Fitting a nanobody to a Mucoraceae protein

The surface this nanobody covers is part helix, part strand and part loop, with hydrophobic side chains lying among charged ones. It belongs to a ribosomal protein/NADH dehydrogenase domain-containing protein from Mucoraceae. Every structure and binding effect described here is a computational prediction, not a measurement.

The target sequence, possibly one domain of the protein: MSAFKSQLKGLKELRLQFCQTSPSSSGLRDFVAKNYVDIKKVNPELPILVREASGVEARAFARFDKGIERKVSLNNASAQDIENALAQLVKSA

The starting nanobody (VHH): QVQLQESGGGLVQPGGSLRLSCAASGFSVAMVDDSWVRQAPGEGREWVSSIPKRPQMFFYAKSVKGRFTIARDNVKNTLYLLMDSLKSDDTAVYYCAKFYQVELVPYQSWGQGTQVTVSS

Predicted structure:
Amino acid sequence: MSAFKSQLKGLKELRLQFCQTSPSSSGLRDFVAKNYVDIKKVNPELPILVREASGVEARAFARFDKGIERKVSLNNASAQDIENALAQLVKSA
Amino acid sequence: QVQLQESGGGLVQPGGSLRLSCAASGFSVAMVDDSWVRQAPGEGREWVSSIPKRPQMFFYAKSVKGRFTIARDNVKNTLYLLMDSLKSDDTAVYYCAKFYQVELVPYQSWGQGTQVTVSS
Repeated sequence: MSAFKSQLKGLKELRLQFCQTSPSSSGLRDFVAKNYVDIKKVNPELPILVREASGVEARAFARFDKGIERKVSLNNASAQDIENALAQLVKSA
Repeated sequence: QVQLQESGGGLVQPGGSLRLSCAASGFSVAMVDDSWVRQAPGEGREWVSSIPKRPQMFFYAKSVKGRFTIARDNVKNTLYLLMDSLKSDDTAVYYCAKFYQVELVPYQSWGQGTQVTVSS
């Protein structure tokens, strides 16, 4: 199991926002399709909200204890870049 | 807050079918993740299936894929889990959950659970 998925214990909510058709969101769309199930398997109670909006930049939003929220742009990122970016996002809580 | 009520559980033989329902009462929400989570006796909670956005994106745990179907009826405010080809390993209390935001404030609602028992 990837260490990234085990590192989500402090995370209260993950929100993934992307454009359904734009090439700049393709990495995030692919990441969701390939990784959602494994993340939920390890984190069965973690909300993962998927939000599509026309023309939006690919972004992830992580919410933590005490209302802290952090975000990262994932525009044009590969699926591996996205995994690394999310690992960093949750560590910096 | 949204209130959730599961129904449709029961005793069934292996290979049988059940339909679980989760009726939501209260207001309609724009951003929602609708999920089913189950817990077998003495086990931790296991994620089963989700619809993490509106409309139509469906995910299933590998243990149930091809046998279970999640569906959402937005008119009736009801989430369903259609379970086919049931096995003894599917015995658990099944909970529905709704994760949502109202004016950017996050909320979770969980039902009380409905028992599914698969035994020969």

Numbering runs sequentially along each chain and follows no antibody scheme. At the start, the binder's CDR2 loop and framework W47 cover the helix around target Y36. CDR1 lies against the strands at target R15 and L49, while CDR3 reaches target P47 and R63. Each trial makes one or more mutations in the best design so far, called the template.

Q: Is any binding penalty predicted from Q101→Y in CDR3?

A: None; it is a bonus. The glutamine only grazes target E13 and R15, whereas the longer tyrosine hydrogen-bonds to E13. Binder F99 also gains contact with target E13 and L49, and binder Q108 bonds to the backbone of target E45. These gains seem to outweigh some lost packing at target R51 and E45. This variant becomes the template.

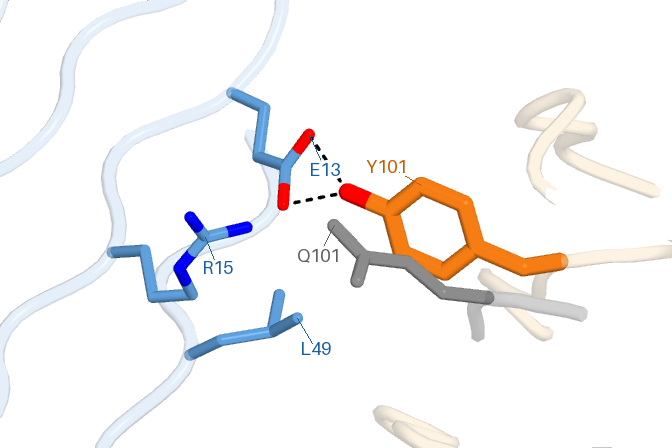
Q101→Y with target E13, R15 and L49, showing the old side chain in gray, the new one in orange and target residues in blue. Each close-up shows one of several predicted models, with close polar atoms joined by dashes; a bond that most other predictions lack is treated as absent in the text.

Q: How should P52→W in CDR2 rank against the template in predicted binding?

A: About level. Tryptophan keeps the proline's contacts with target Y36 and V50 and adds V32, while binder P55 meets target F18 and E52. There appears to be room for a large ring, but the extra contact brings no clear benefit, and P52 stays.

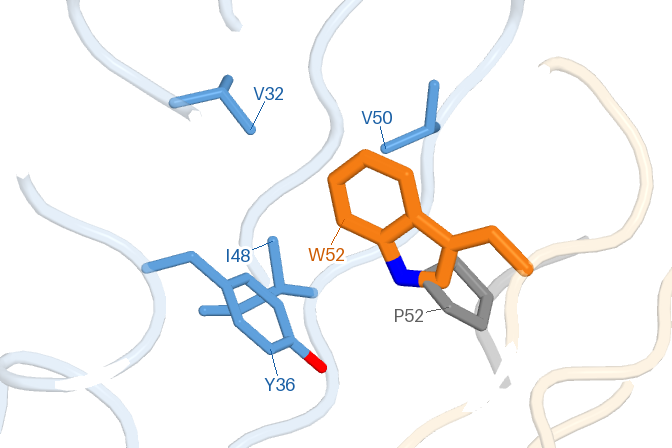
P52→W with target V32, Y36, I48 and V50.

Q: After S50→T in CDR2, is the binder expected to attach better?

A: No, about as before. Serine rests against target Y36 and hydrogen-bonds to it, while the branched threonine hardly reaches it. Small shifts elsewhere, such as binder F59 meeting target V50 and binder K62 meeting target V37, may compensate. The template is unchanged.

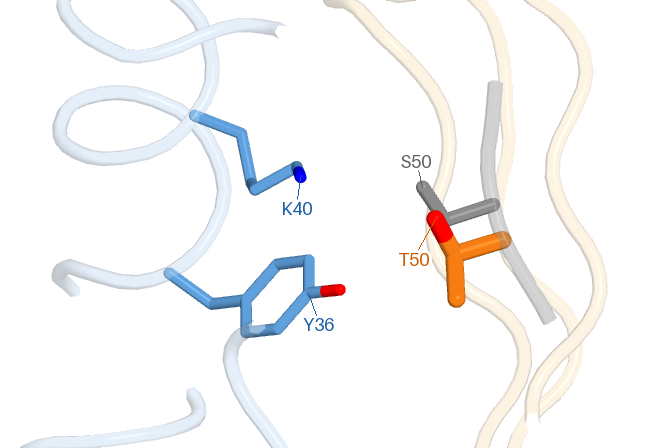
S50→T with target Y36 and K40.

Q: After R54→K + P106→K, in CDR2 and CDR3, how well is this binder predicted to bind?

A: Probably less well than before. Position 54 loses only a faint contact with target E52. Position 106 trades packing against target R63 for a salt bridge to target E13, but its positive charge sits close to target R15 and R63. Repulsion is a plausible cause, though neither mutation is tested alone. Both are dropped.

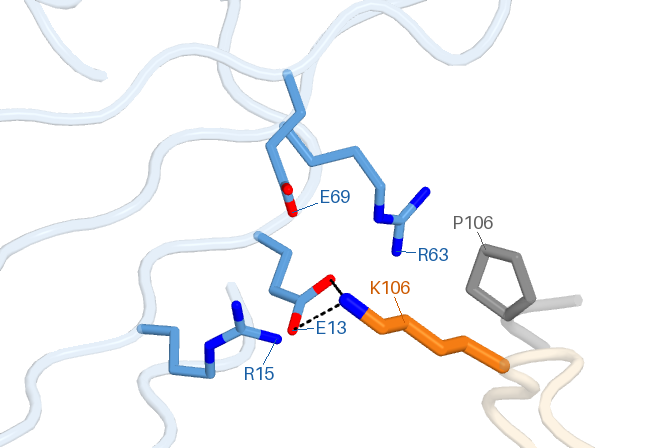
P106→K with target E13, R15, R63 and E69.

Q: Which way does the computed affinity move with Q108→I in CDR3?

A: Downward. The glutamine hydrogen-bonds to the backbone of target E45, in a loop. An isoleucine side chain cannot make that bond, and it only brushes target E45 and P47, so it seems to offer nothing in exchange.

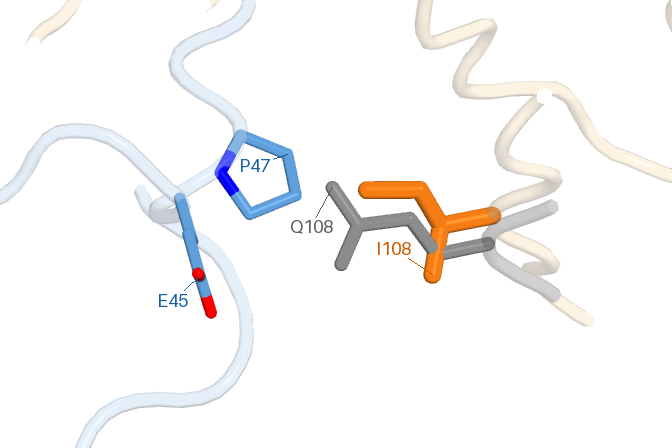
Q108→I with target E45 and P47.

Q: Is any binding penalty predicted from F99→E + Y101→G in CDR3?

A: Yes, a penalty. The phenylalanine lies across target E13, P47 and L49; glutamate keeps only P47 and forms a salt bridge with target K40. Glycine gives up the tyrosine's bond to target E13. Binder D33 gains polar contacts with target V50 and R51, but apparently too little to replace both aromatic rings.

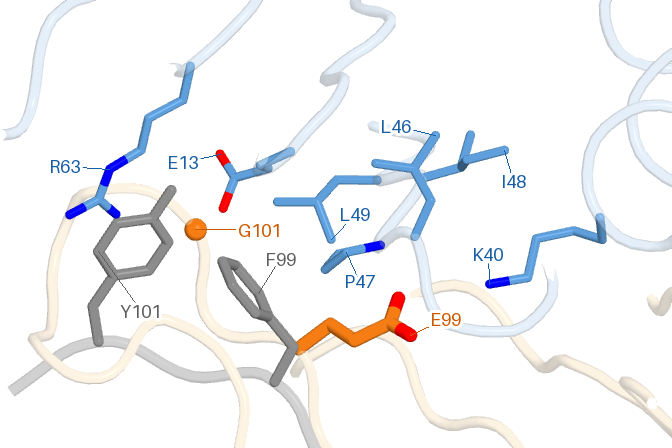
F99→E + Y101→G with target residues including E13, K40, P47 and L49.

Q: How should S50→R rank against the template in predicted binding?

A: Far below it. The small CDR2 serine fits closely against target Y36, and a long, charged arginine may simply not fit there. The variant cannot be placed reliably on the target, so there are no new contacts to confirm this.

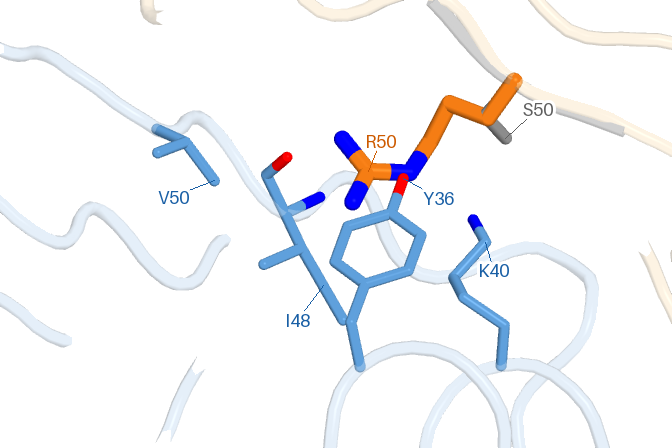
S50→R laid onto the template's pose, with target Y36, K40, I48 and V50.

Q: After Q108→F, is the binder expected to attach better?

A: No, less well. Phenylalanine leans on target P47 but loses the hydrogen bond to the backbone of target E45. A purely hydrophobic ring seems a poor trade beside this acidic loop residue.

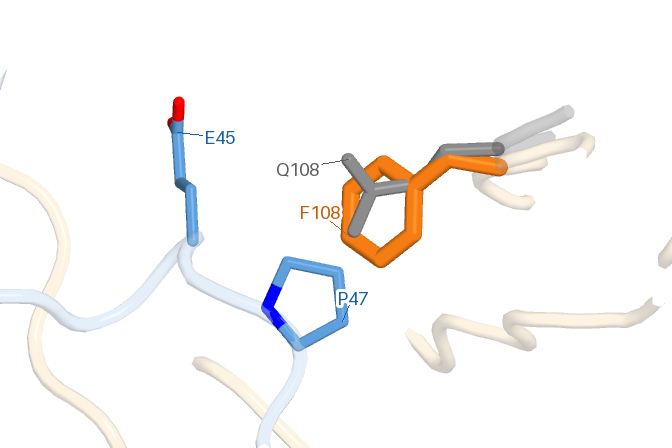
Q108→F with target E45 and P47.

Q: After D33→W + S50→W, in CDR1 and CDR2, how well is this binder predicted to bind?

A: Probably less well, and in a different pose. In the template, binder D33 skims target Y36 and the stretch from P47 to L49, and binder S50 bonds to Y36. Now W33 lies against target Q20, T21, S22 and R29, while W50 touches target P23 and bonds to the backbone of T21. The combined bulk may force the binder off its original site.

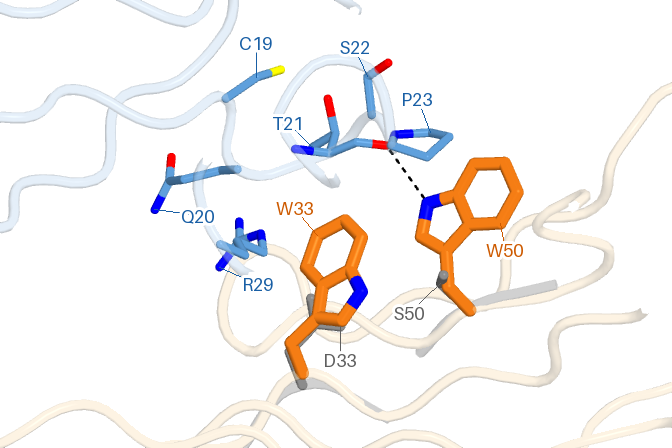
D33→W + S50→W, with the old binder laid onto the new pose, beside target Q20, T21, S22, P23 and R29.

Q: Which way does the computed affinity move with P106→Y?

A: Sharply downward. Proline sits against target R63, and with tyrosine no trustworthy arrangement of the complex emerges. Proline restricts the backbone, so it may help shape CDR3 in a way that a large aromatic residue cannot.

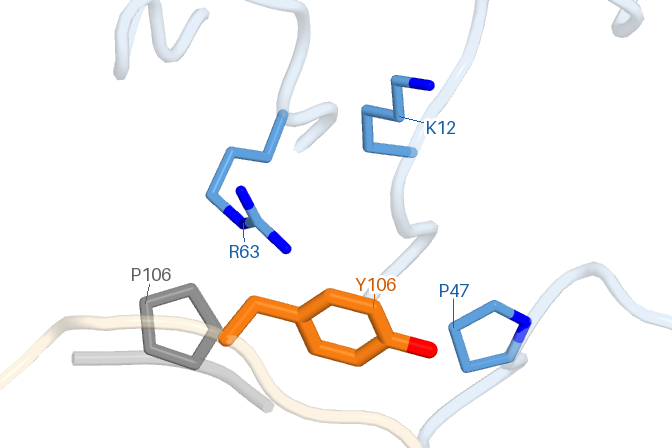
P106→Y with target K12, P47 and R63.

Q: Is any binding penalty predicted from P106→L?

A: Yes, a penalty. Leucine contacts target E13 and P47 instead of R63. Meanwhile binder F99 loses target E13, and binder Q108 loses its bond to target E45. Along with the lysine and tyrosine variants, this suggests that the proline holds its CDR3 neighbors in place.

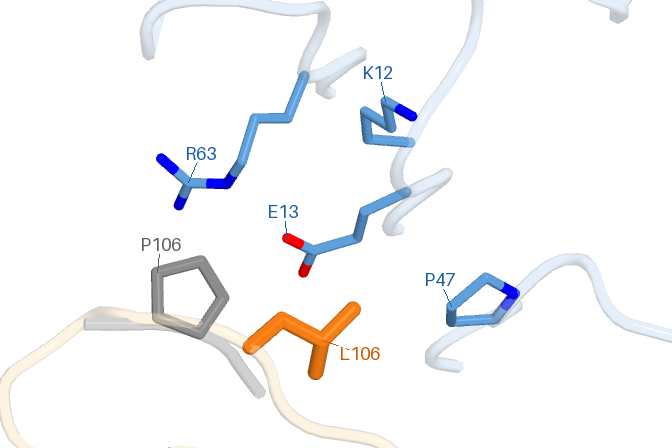
P106→L with target K12, E13, P47 and R63.

Q: How should P52→Y + R54→Q in CDR2 rank against the template in predicted binding?

A: About level. Tyrosine retains contact with target Y36 and V50, and adds hydrogen bonds to Y36 and the backbone of target I48. Glutamine, like the arginine before it, stays at the fringe near target E52. Again a larger residue at 52 adds contacts without an evident gain, and neither mutation is kept.

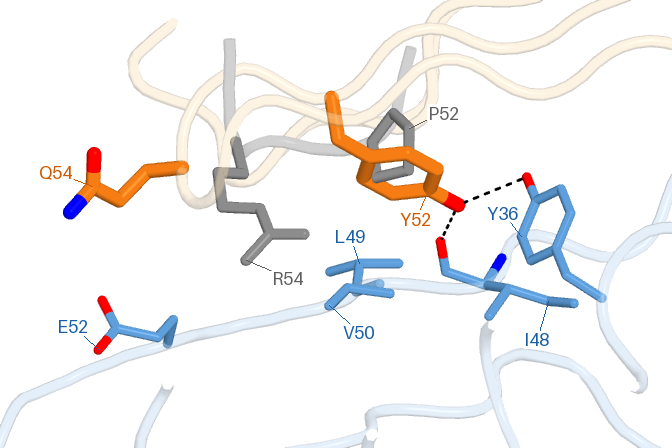
P52→Y + R54→Q with target Y36, I48, V50 and E52.

Q: After Q108→H, is the binder expected to attach better?

A: Yes, it is. Histidine gives up the bond to target E45 and settles against target P47, while binder Y101 adds packing with target E13. Phenylalanine also reaches P47 yet fares worse, so that contact alone is no explanation. A smaller, polar ring may suit the site better. H108 joins Y101 in the template.

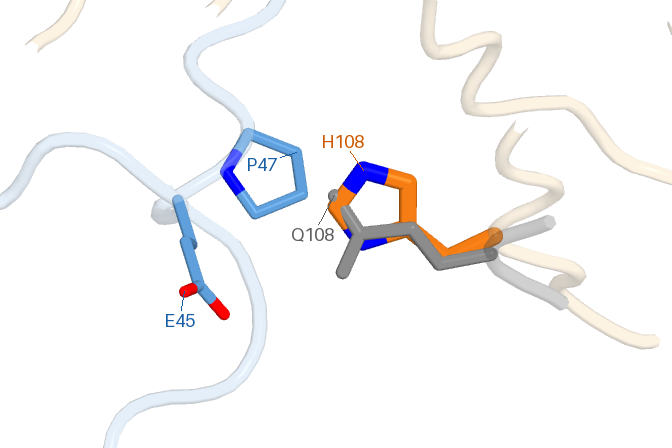
Q108→H with target E45 and P47.

Q: After F99→I, how well is this binder predicted to bind?

A: Probably far less well. Isoleucine touches the same target residues, E13, P47 and L49, so the contacts hardly explain the size of the drop. A flat ring may cover them better than a branched chain does. Binder K53 also comes close to the like charge of target R51.

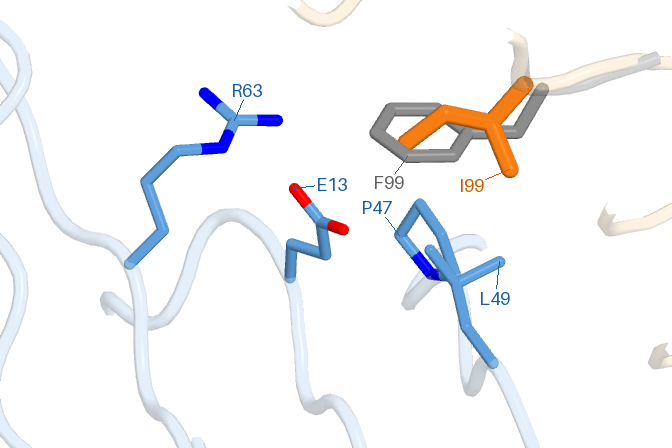
F99→I with target E13, P47, L49 and R63.

Q: Which way does the computed affinity move with D33→R + S50→V?

A: Steeply downward. In the template, binder D33 rests on target L49 and binder S50 bonds to target Y36. The variant has no dependable docked position. The charge reversal, the added bulk or the missing hydroxyl could each contribute, and this trial cannot separate them.

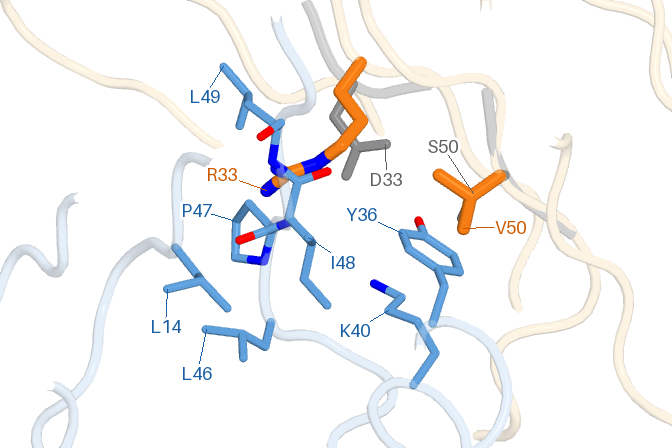
D33→R + S50→V laid onto the template's pose, with target residues including Y36, K40, I48 and L49.

Q: Is any binding penalty predicted from F99→E on its own?

A: Yes, a penalty. Glutamate still touches target E13 and P47 and gains a salt bridge to target R63, but it loses target L49 and puts a negative charge beside E13. As with isoleucine, losing the aromatic face seems costly.

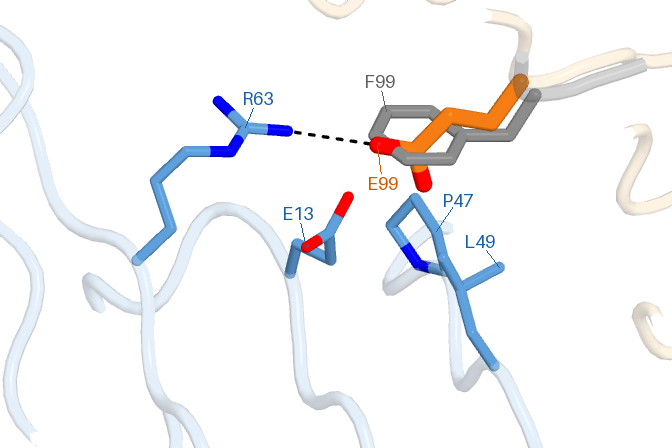
F99→E with target E13, P47, L49 and R63.

Q: How should K53→G + M57→W in CDR2 rank against the template in predicted binding?

A: Above it. Glycine surrenders the lysine's salt bridge to target E52. Where methionine meets only target V50, however, tryptophan spreads across target F18, R29, V32, A33, V50 and E52, and hydrogen-bonds to E52. A broad ring with an NH donor plausibly suits this patch between helix and strand, and glycine may let the loop adjust. Their separate effects are unknown, and both enter the template.

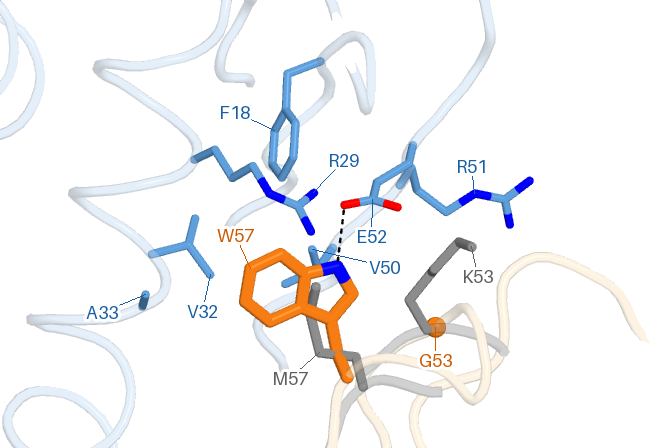
K53→G + M57→W with target F18, R29, V32, A33, V50 and E52.

Q: After F59→K in CDR2, is the binder expected to attach better?

A: No, far less well. Phenylalanine covers V32, Y36 and V37 on the target helix, and lysine keeps only Y36. Binder W57 also loses target R29 and A33, and binder M31 loses target R15. A flexible, charged chain appears ill suited to this hydrophobic face, so F59 stays.

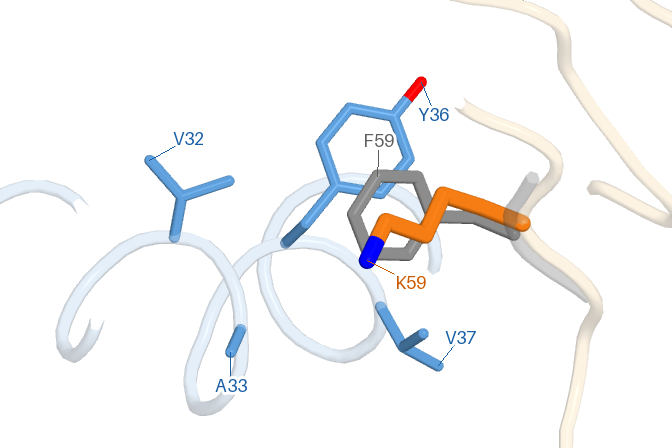
F59→K with target V32, A33, Y36 and V37.

The best design overall carries K53→G + M57→W + Q101→Y + Q108→H. It is predicted to bind far better than the start, and its interface is modelled with confidence.

Its sequence: QVQLQESGGGLVQPGGSLRLSCAASGFSVAMVDDSWVRQAPGEGREWVSSIPGRPQWFFYAKSVKGRFTIARDNVKNTLYLLMDSLKSDDTAVYYCAKFYYVELVPYHSWGQGTQVTVSS

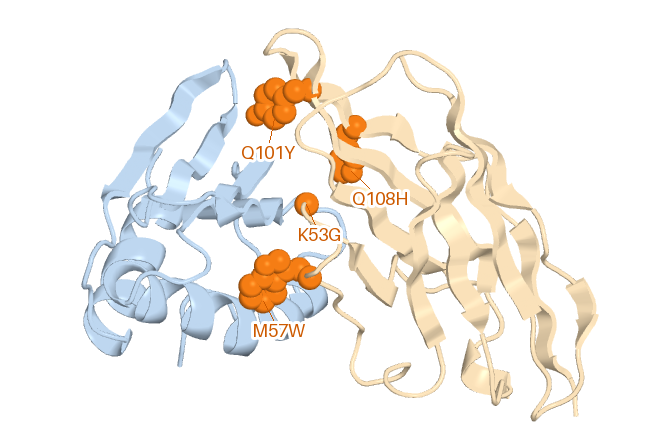
The whole final complex, with the target in pale blue, the binder in pale orange and the side chains that differ from the start as orange spheres.

Against this target, the predictions favor aromatic cover over the helix and its neighboring strands. Binder W47 and F59 lie on target Y36 and V37, and binder W57, paired with G53, reaches from target V32 to V50 and E52. Binder position 50 does best small, as serine or threonine, while position 52 accepts large rings without benefit. Binder M31, R45, K62 and W110 complete the modelled interface but are untested.

In CDR3, the predictions favor phenylalanine at 99 over target P47 and L49, tyrosine at 101 bonding to target E13, proline at 106 beside target R63, and histidine at 108 against target P47. They argue against bulk around binder positions 33 and 50, purely hydrophobic residues at 108, and replacing P106, F59 or F99. A new salt bridge is no assurance of better predicted binding on this surface, where opposite charges lie close together and reaching one can mean approaching the other.